Target, a GAF domain-containing protein from Bacteroidales (possibly one domain of it): MESKSQKYNCMLKQAVALMEGENNLVSVLSNISALLHDSFPENFWWAGFYFVKNDELILGPFQGPVACTHIKIGRGVCGTAWKEKRTILVADVEQFPGHIACSTLSRSEIVVPVYVADKVWGVIDIDSTQRSAFDGKDQAGLESLAVVLSEKIKSIPNF

Starting binder, a 63-residue minibinder: GEEEEEDENGYVRRSPAENLKEIAKRLEEILDEDDFDPSVARRFRKIIESLYERIEEREEEEQ

Structure prediction before any mutation:
């Protein structure tokens, strides 16, 4: 039986291959959002990105239902990850102070910052309809993806 | 060290340098276990090289 860690290794391999040779960032992130969802379809109910722009997080490419378009620093799980510059792992969003309920179906969430030049460029945001869907293996896998993505963003002309 | 200890929410705390080391190790294992198109393999190697540079910088900051 393939471990969750092995599934992340497979996903990372696919991500690097999908990114290689593509210089349109929207296309890259759209494909990575689909890859995230396809890799863990039961638990990655919403998978996507928010970007730092004009002192807020702006909705980027994603898979899943419609979402909030703007998030202030320190607000919700995404805003907290940005402010604290670290992965925020939430076993039960109903217990998270200041949670922004863009959908009532979300029950757990993991948000991982993506750094470029030692600043938070944006976040990877994953929501599940199950409580406690995410653990340290998801943290490690998604933080690895964030590093891979950070290196890709740096390599794109005009970025 | 206890860089893989989980809190009650499953969060694993690591220093920035330790985290980058674990990521570099993972990418090295992926690169060693599979055959890749040469351009993809070069991308993995460039990412890994960049990580080791960042690890050195972080270790200097953490002293």
């Amino acid at each position: 039986m393939e471990s969750k860690s092995q599934k992340y290794n497979c996903m990372l391999k696919q991500a690097v291959a999908l990114m290689e040779g593509e210089n349109n960032l929207v296309s890259v992130l759209s494909n990575i959002s689909a890859l995230l969802h396809d890799s863990f379809p039961e638990n990655f109910w919403w998978a996507g990105f928010y970007f730092v722009k004009n002192d807020e997080l702006i909705l980027g490419p994603f898979q899943g239902p419609v979402a909030c378009t703007h998030i202030k620093i320190g607000r919700g799980v995404c805003g907290t990850a940005w402010k604290e510059k670290r992965t925020i792992l939430v076993a039960d969003v109903e217990q998270f102070p200041g949670h922004i309920a863009c959908s009532t179906l979300s029950r757990s969430e993991i948000v991982v910052p993506v750094y470029v030049a030692d600043k938070v460029w944006g976040v990877i945001d994953i929501d599940s309809t199950q409580r406690s869907a995410f653990d340290g293996k998801d943290q490690a896998g998604l933080e690895s993806l964030a590093v891979v993505l950070s290196e890709k963003i740096k390599s794109i002309p005009n970025f | 060290g206890e860089e893989e200890e989980e809190d009650e929410n499953g969060y694993v705390r690591r220093s920035p340098a330790e985290n980058l080391k674990e990521i570099a190790k993972r990418l090295e294992e992926i690169l060693d276990e599979d055959d890749f198109d040469p351009s993809v393999a070069r991308r993995f190697r460039k990412i890994i090289e960049s990580l080791y540079e960042r690890i050195e910088e972080r270790e200097e900051e953490e002293q």

The site is a largely helical face of the target, with nonpolar Leu12, Val16, Val147 and Val148 among charged residues such as Lys13, Glu20, Glu143 and Glu151. The binder lays two helices across it, while its N-terminal loop reaches toward target Thr87, Gly136 and Gln139. Every structure and binding outcome here is computed, with nothing measured. Each candidate carries swaps in the binder and is compared with the incumbent, the best design so far.

## Candidate 1: positions 20 and 43

With Leu20→Tyr and Arg43→Leu, the modelled interaction gets stronger. In helix 1, Leu20 only grazes target Val147, whereas the larger tyrosine rests against it. In helix 2, Arg43 contacts target Val16 and forms a salt bridge with target Glu20. Leucine gives up that bridge but lies against Val16, Met19 and Glu20, and binder Ser39 gains a hydrogen bond to Glu20. Better nonpolar coverage is a plausible explanation, though either swap could be responsible. Both carry forward in the new incumbent.

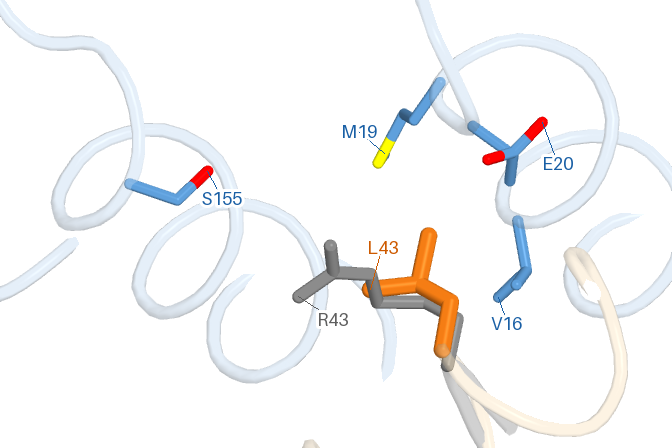
Arg43→Leu near target Val16, Met19 and Glu20, with the old side chain gray, the new one orange and target residues blue. Here and below, any dashes link polar atoms that lie close in one sampled model; only those that persist from model to model count as bonds in the text.

## Candidate 2: positions 36 and 51

Phe36→Ile and Leu51→Arg make the modelled interface deteriorate sharply. Phe36, in the loop between the helices, lies against target Lys13, which isoleucine scarcely reaches. Arg51 in helix 2 keeps leucine's contact with target Val147 but brings a charge to a nonpolar surface, which is probably costly. Binder Leu27 also loses contact with target Val148. The incumbent stays.

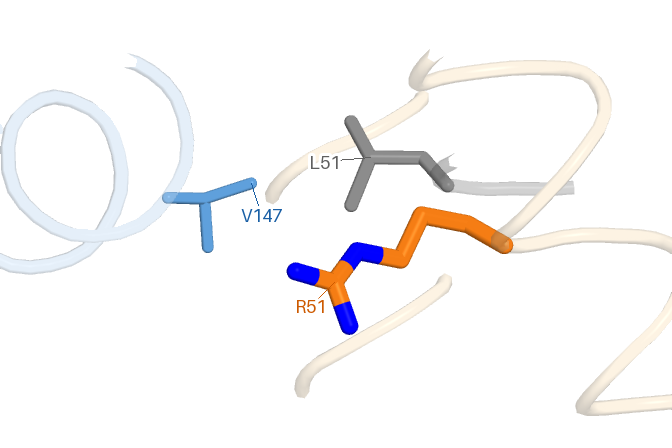
Leu51→Arg beside target Val147.

## Candidate 3: positions 4 and 16

Glu4→Phe and Pro16→Arg leave the modelled interaction about the same. Neither side chain at loop position 4 settles on the target. At the start of helix 1, arginine forms a salt bridge with target Asp118, where proline has no lasting contact. The bridge brings no evident benefit here, perhaps because exposed charges are already well served by water. Neither swap is kept from this candidate.

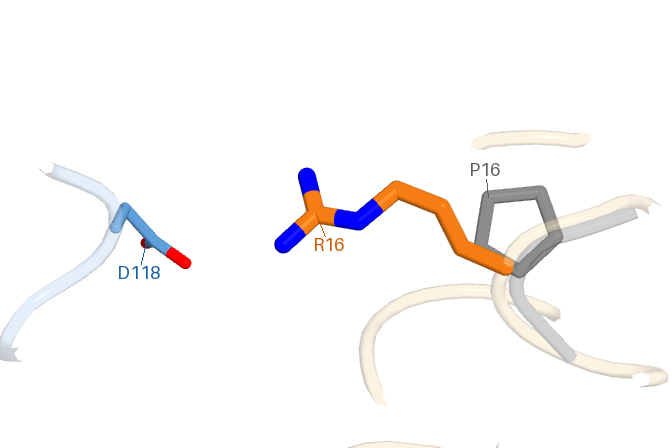
Pro16→Arg with target Asp118.

## Candidate 4: positions 16, 22 and 23

The combination of Pro16→Arg, Glu22→Asn and Ile23→Ala, all in helix 1, is expected to enhance affinity. Arg16 again pairs with target Asp118 and now also lies against target Tyr115. Asn22 brushes target Ser144, where glutamate has no stable contact, and Ala23 keeps isoleucine's contacts with target Ser144 and Val147.

The binder's loop engages further: Tyr11 gains a hydrogen bond to target Arg86 and contact with Leu89, and binder Arg14 pairs with target Glu143. The smaller alanine may let the helix seat more snugly, but no swap is isolated. All three enter the new incumbent.

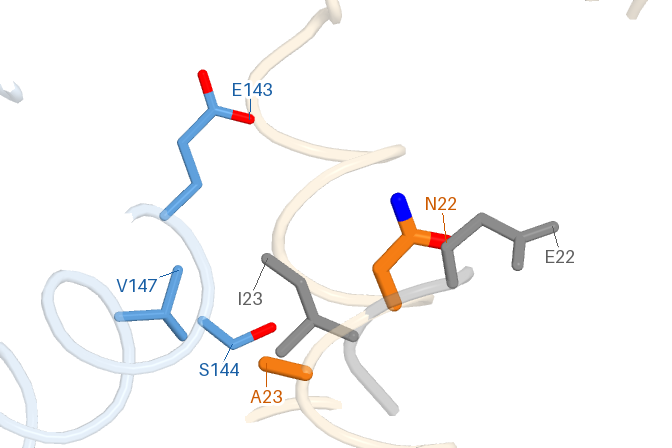
Ile23→Ala and Glu22→Asn near target Glu143, Ser144 and Val147.

## Candidate 5: positions 12 and 19

The modelled interaction gets weaker with Val12→Leu and Asn19→Val. Leu12 in the binder's loop retains the backbone hydrogen bond to target Gln139, and Val19 in helix 1 touches target Glu143 as asparagine does. Further away, binder Leu51 loses contact with target Glu151. Valine may be a poor neighbour for a carboxylate, but the contacts offer no clear explanation. The incumbent is retained.

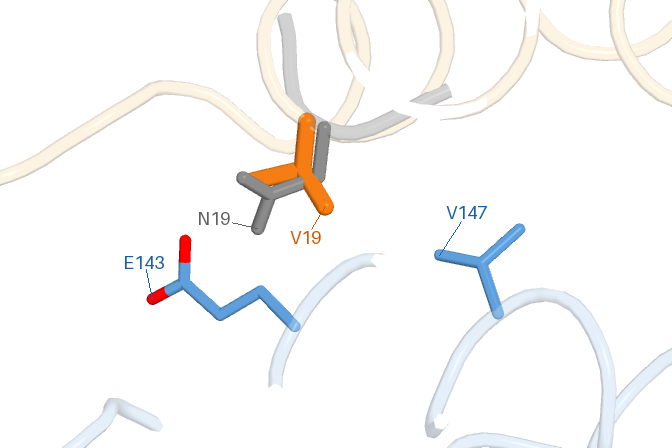
Asn19→Val near target Glu143 and Val147.

## Candidate 6: positions 12, 15 and 18

Val12→Leu, Ser15→Arg and Glu18→Gly are expected to reduce affinity greatly. Arg15 gives a previously unengaged loop position a salt bridge with target Glu143. However, binder Leu12 now meets target Lys85 instead of hydrogen bonding to Gln139, and binder Tyr11 loses target Arg86, Thr87 and Leu89. Position 18 has no stable contact either way, though glycine could loosen helix 1. The loop's displacement seems to outweigh the new bridge, and the swaps are discarded.

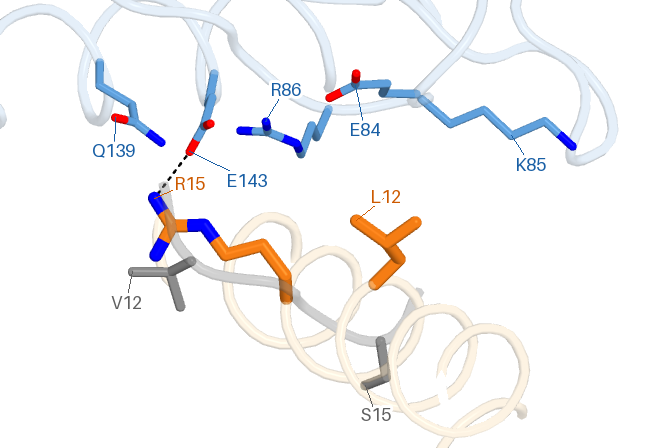
Val12→Leu and Ser15→Arg near target Lys85, Arg86, Gln139 and Glu143, with the old binder laid onto the new pose.

## Candidate 7: positions 30 and 39

After Ile30→Met and Ser39→Pro, the modelled interface is essentially unchanged. Methionine in helix 1 covers target Asn9, Leu12 and Lys13, as isoleucine does. Proline near the start of helix 2 still touches target Glu20 but cannot donate serine's hydrogen bond. Binder Arg26 loses its bond to the target Ser5 backbone and its packing against Asn9 and Leu12. These losses appear tolerable, but the incumbent stands.

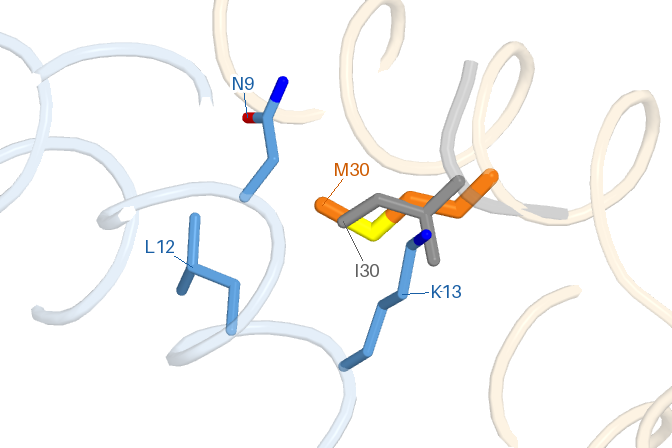
Ile30→Met against target Asn9, Leu12 and Lys13.

## Candidate 8: positions 30 and 43

Pairing Ile30→Met with Leu43→Arg weakens the modelled interaction. Met30 keeps target Asn9 and Lys13 but loses Leu12. Arg43 touches target Val16, giving up leucine's contacts with Met19 and Glu20 without restoring its original salt bridge. Since Met30 is tolerated in candidate 7, arginine is the likelier cause, consistent with a nonpolar preference at position 43. The incumbent keeps Ile30 and Leu43.

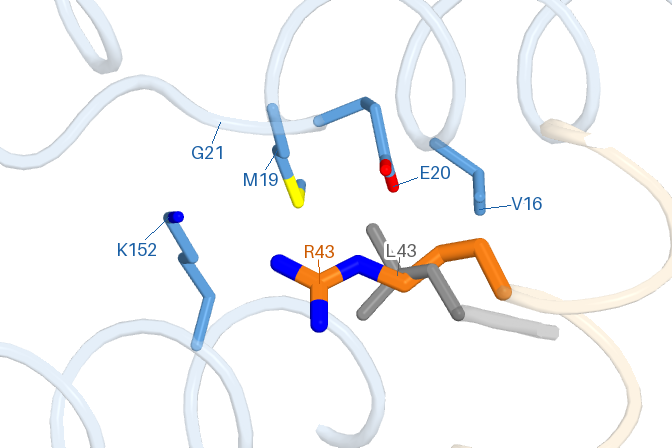
Leu43→Arg near target Val16, Met19 and Glu20.

## Candidate 9: positions 4 and 30

Glu4→Phe with Ile30→Met is expected to leave affinity about level. Position 4 remains unengaged, and Met30 reproduces isoleucine's contacts with target Asn9, Leu12 and Lys13. Binder Arg26 sheds the same contacts as in candidate 7, suggesting that methionine disturbs this neighbour at little net cost. The incumbent is unchanged.

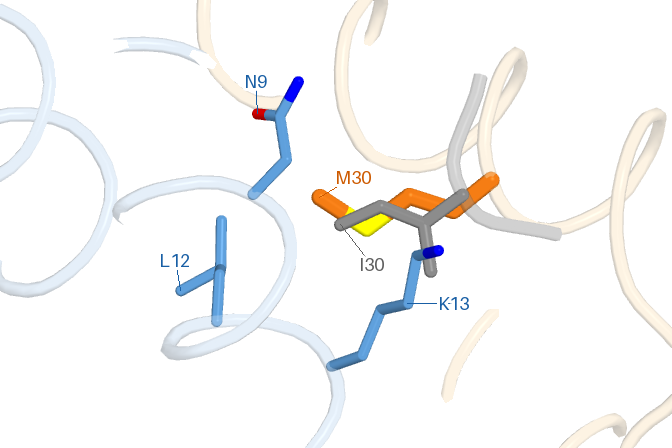
Ile30→Met with target Asn9, Leu12 and Lys13.

## Candidate 10: positions 11 and 22

The modelled interface deteriorates with Tyr11→Phe and Asn22→Arg. In the binder's loop, phenylalanine retains target Leu89 and Gln139 but loses Thr87 and the hydrogen bond to Arg86. Arg22 merely grazes target Ala140, much as asparagine grazes Ser144, and binder Leu27 loses target Leu12. The missing tyrosine hydroxyl is a plausible cause, although Arg22 may contribute. Neither swap carries forward.

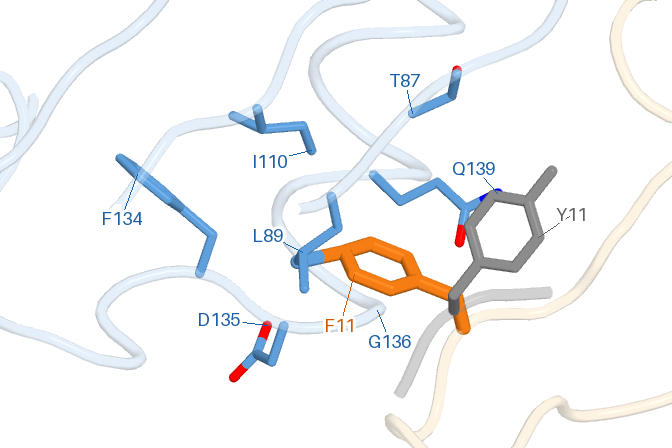
Tyr11→Phe near target Thr87, Leu89 and Gln139.

## Candidate 11: positions 14, 20 and 26

With Arg14→Met, Tyr20→Leu and Arg26→Tyr, the modelled interaction gets much weaker. Methionine in the loop forfeits the salt bridge with target Glu143, and Leu20 again hardly reaches target Val147. In helix 1, Arg26 hydrogen bonds to target Asn9, Ser144 and the Ser5 backbone. Tyrosine lies against Leu12, Ala140, Gly141 and Ser144 but makes none of those bonds. Binder Tyr11, Val12 and Arg16 also lose polar contacts. The added packing apparently cannot offset such widespread losses, and the incumbent holds.

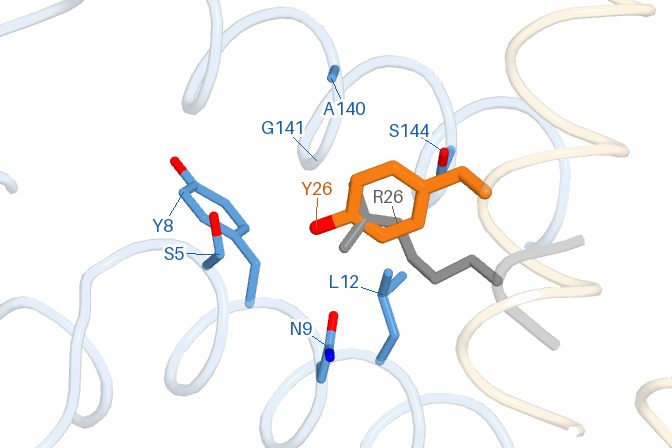
Arg26→Tyr among target Ser5, Asn9, Leu12, Ala140, Gly141 and Ser144.

## Candidate 12: positions 23 and 51

Ala23→Gly and Leu51→Arg are expected to reduce affinity severely. No reliable binding arrangement emerges, so new contacts cannot be assigned. In the incumbent, Ala23 rests on target Ser144 and Val147, and Leu51 on target Val147 and Glu151. Glycine removes a methyl group and favors helices less, while Arg51 could again place charge beside Val147, as in candidate 2. Both swaps are dropped.

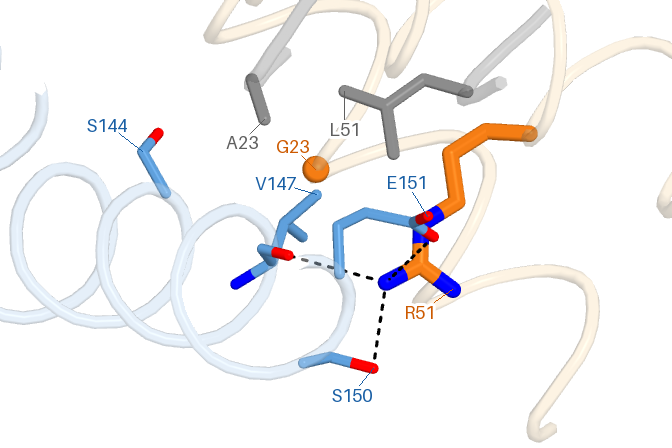
Leu51→Arg and Ala23→Gly near target Ser144, Val147 and Glu151.

## Candidate 13: positions 14 and 26

Under Arg14→Leu and Arg26→Phe, the modelled interface deteriorates drastically, and the binder's placement becomes uncertain. Leucine cannot reproduce the salt bridge to target Glu143, nor phenylalanine the hydrogen bonds to target Ser5, Asn9 and Ser144. As in candidate 11, both arginines go together, so their individual importance is unresolved. The incumbent retains both.

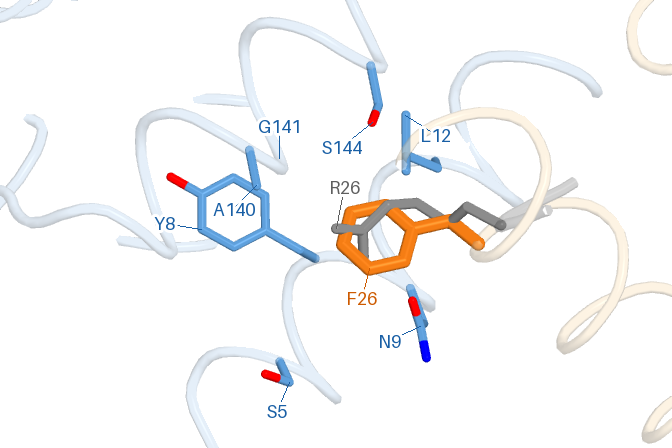
Arg26→Phe near target Ser5, Asn9, Leu12 and Ser144.

## Candidate 14: positions 1 and 28

Gly1→Asp and Glu28→Gln make no appreciable difference to the modelled interaction. Neither the N-terminal residue nor position 28 in helix 1 has a lasting target contact, before or after, which probably explains the tolerance. Binder Arg54 gains some packing against target Glu151, but the incumbent remains.

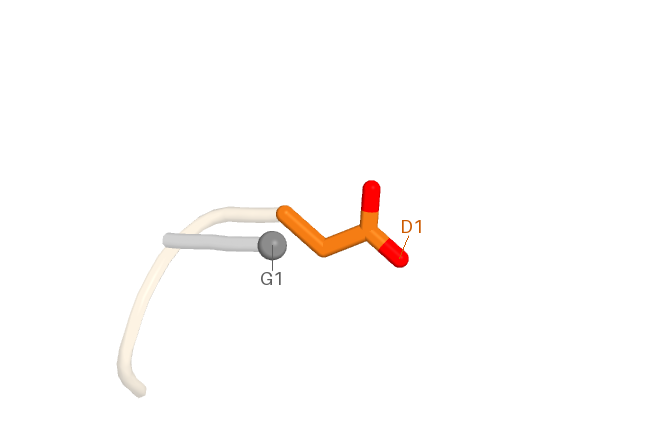
Gly1→Asp, with no target residue close enough to be drawn.

## Candidate 15: positions 11 and 26

Tyr11→Glu together with Arg26→Ile makes the modelled interaction far weaker. Glu11 forms a salt bridge with target Arg86, touches Ile88 and Leu89, and hydrogen bonds to the Leu89 backbone, but loses tyrosine's packing on Thr87 and Gln139. Ile26 keeps only target Leu12 and loses arginine's hydrogen bonds. The new polar contacts seem insufficient to replace the ring and the arginine network, and the candidate is set aside.

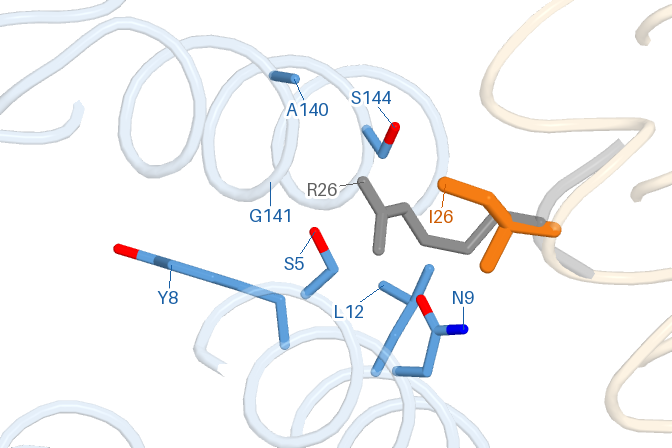
Arg26→Ile near target Ser5, Asn9, Leu12 and Ser144.

## Candidate 16: positions 4 and 6

The modelled interface holds steady with Glu4→Phe and Glu6→Pro. Both positions lie early in the binder's loop and make no persistent target contact with either side chain. Removing their charges appears to matter little, and the incumbent continues.

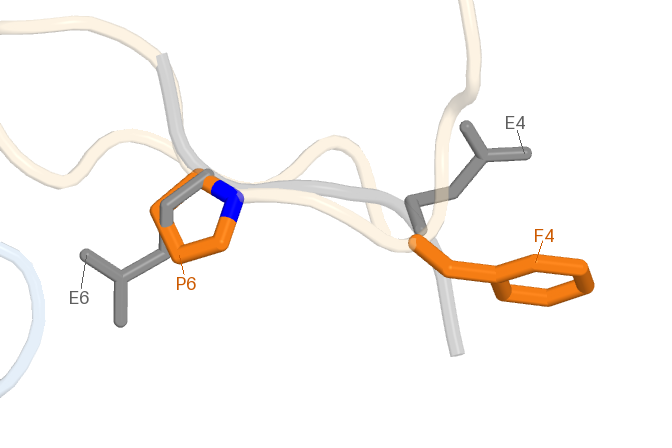
Glu4→Phe and Glu6→Pro, with no target residue near enough to be drawn.

## Candidate 17: positions 23 and 44

A large reduction in affinity is expected from Ala23→Ser and Phe44→His, and the predicted complex has no dependable arrangement. The incumbent's Ala23 meets target Ser144 and Val147, while Phe44 in helix 2 meets target Val16. Both replacements add polarity at these contacts, where shedding water may go uncompensated. Either could be responsible, and neither is kept.

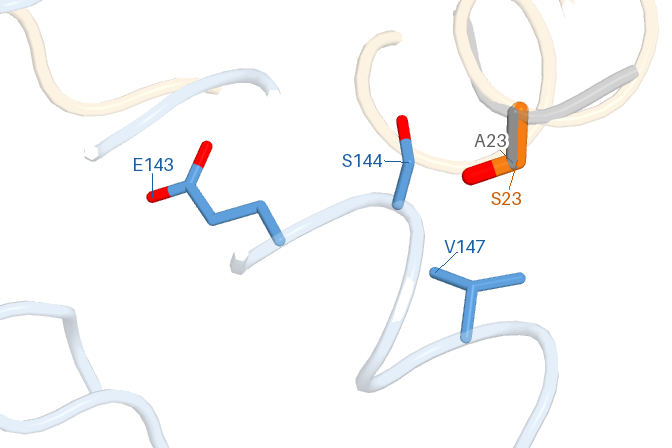
Ala23→Ser near target Glu143, Ser144 and Val147, with the variant laid onto the earlier design's pose.

## Candidate 18: positions 44 and 54

Phe44→Leu and Arg54→Ala, both in helix 2, weaken the modelled interaction. Leucine preserves the contact with target Val16. Alanine removes arginine's proximity to the like-charged target Lys154, but also its salt bridge with target Glu151. The lost bridge may outweigh the relieved repulsion, although the smaller side chain at position 44 could also matter. The incumbent stays.

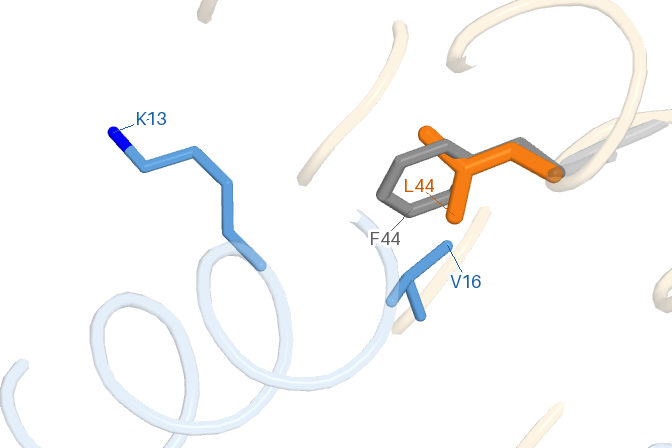
Phe44→Leu near target Lys13 and Val16.

## The resulting design

The best design overall is candidate 4, which carries Pro16→Arg, Leu20→Tyr, Glu22→Asn, Ile23→Ala and Arg43→Leu. Its interface is confidently predicted, and its modelled interaction is stronger than the starting binder's.

Final binder: GEEEEEDENGYVRRSRAENYKNAAKRLEEILDEDDFDPSVARLFRKIIESLYERIEEREEEEQ

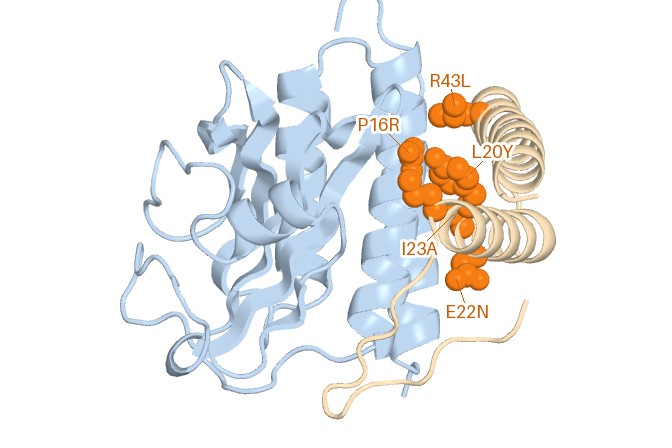
The whole final complex, with the target pale blue, the binder pale orange and side chains that differ from the start as orange spheres.

## What the target wants

The predictions favor nonpolar coverage of the target's helical face. Binder Tyr20, the small Ala23 and Leu51 gather around target Val147, while binder Leu43 and Phe44 cover target Val16. Binder Leu27 and Ile47 meet target Val148, though neither is varied. Binder position 30 accepts isoleucine or methionine beside target Leu12, and Phe36 offers a broad ring to target Lys13.

Around this core, the predictions favor keeping binder Tyr11, with its ring on target Thr87 and Leu89 and its hydrogen bond to Arg86. They also favor binder Arg26 reaching toward target Asn9 and Ser144, and binder Arg14, Arg16 and Arg54 pairing with target Glu143, Asp118 and Glu151, respectively. Because swaps always come in groups, each individual preference is an inference.

The predictions argue against arginine at binder positions 43 and 51, glycine or serine at 23, histidine at 44, and trading the arginines at 14 and 26 for hydrophobic residues. An extra salt bridge does not reliably help, particularly when the loop around Tyr11 shifts, and the swaps tried at binder positions 1, 4, 6 and 28 offer no predicted gain.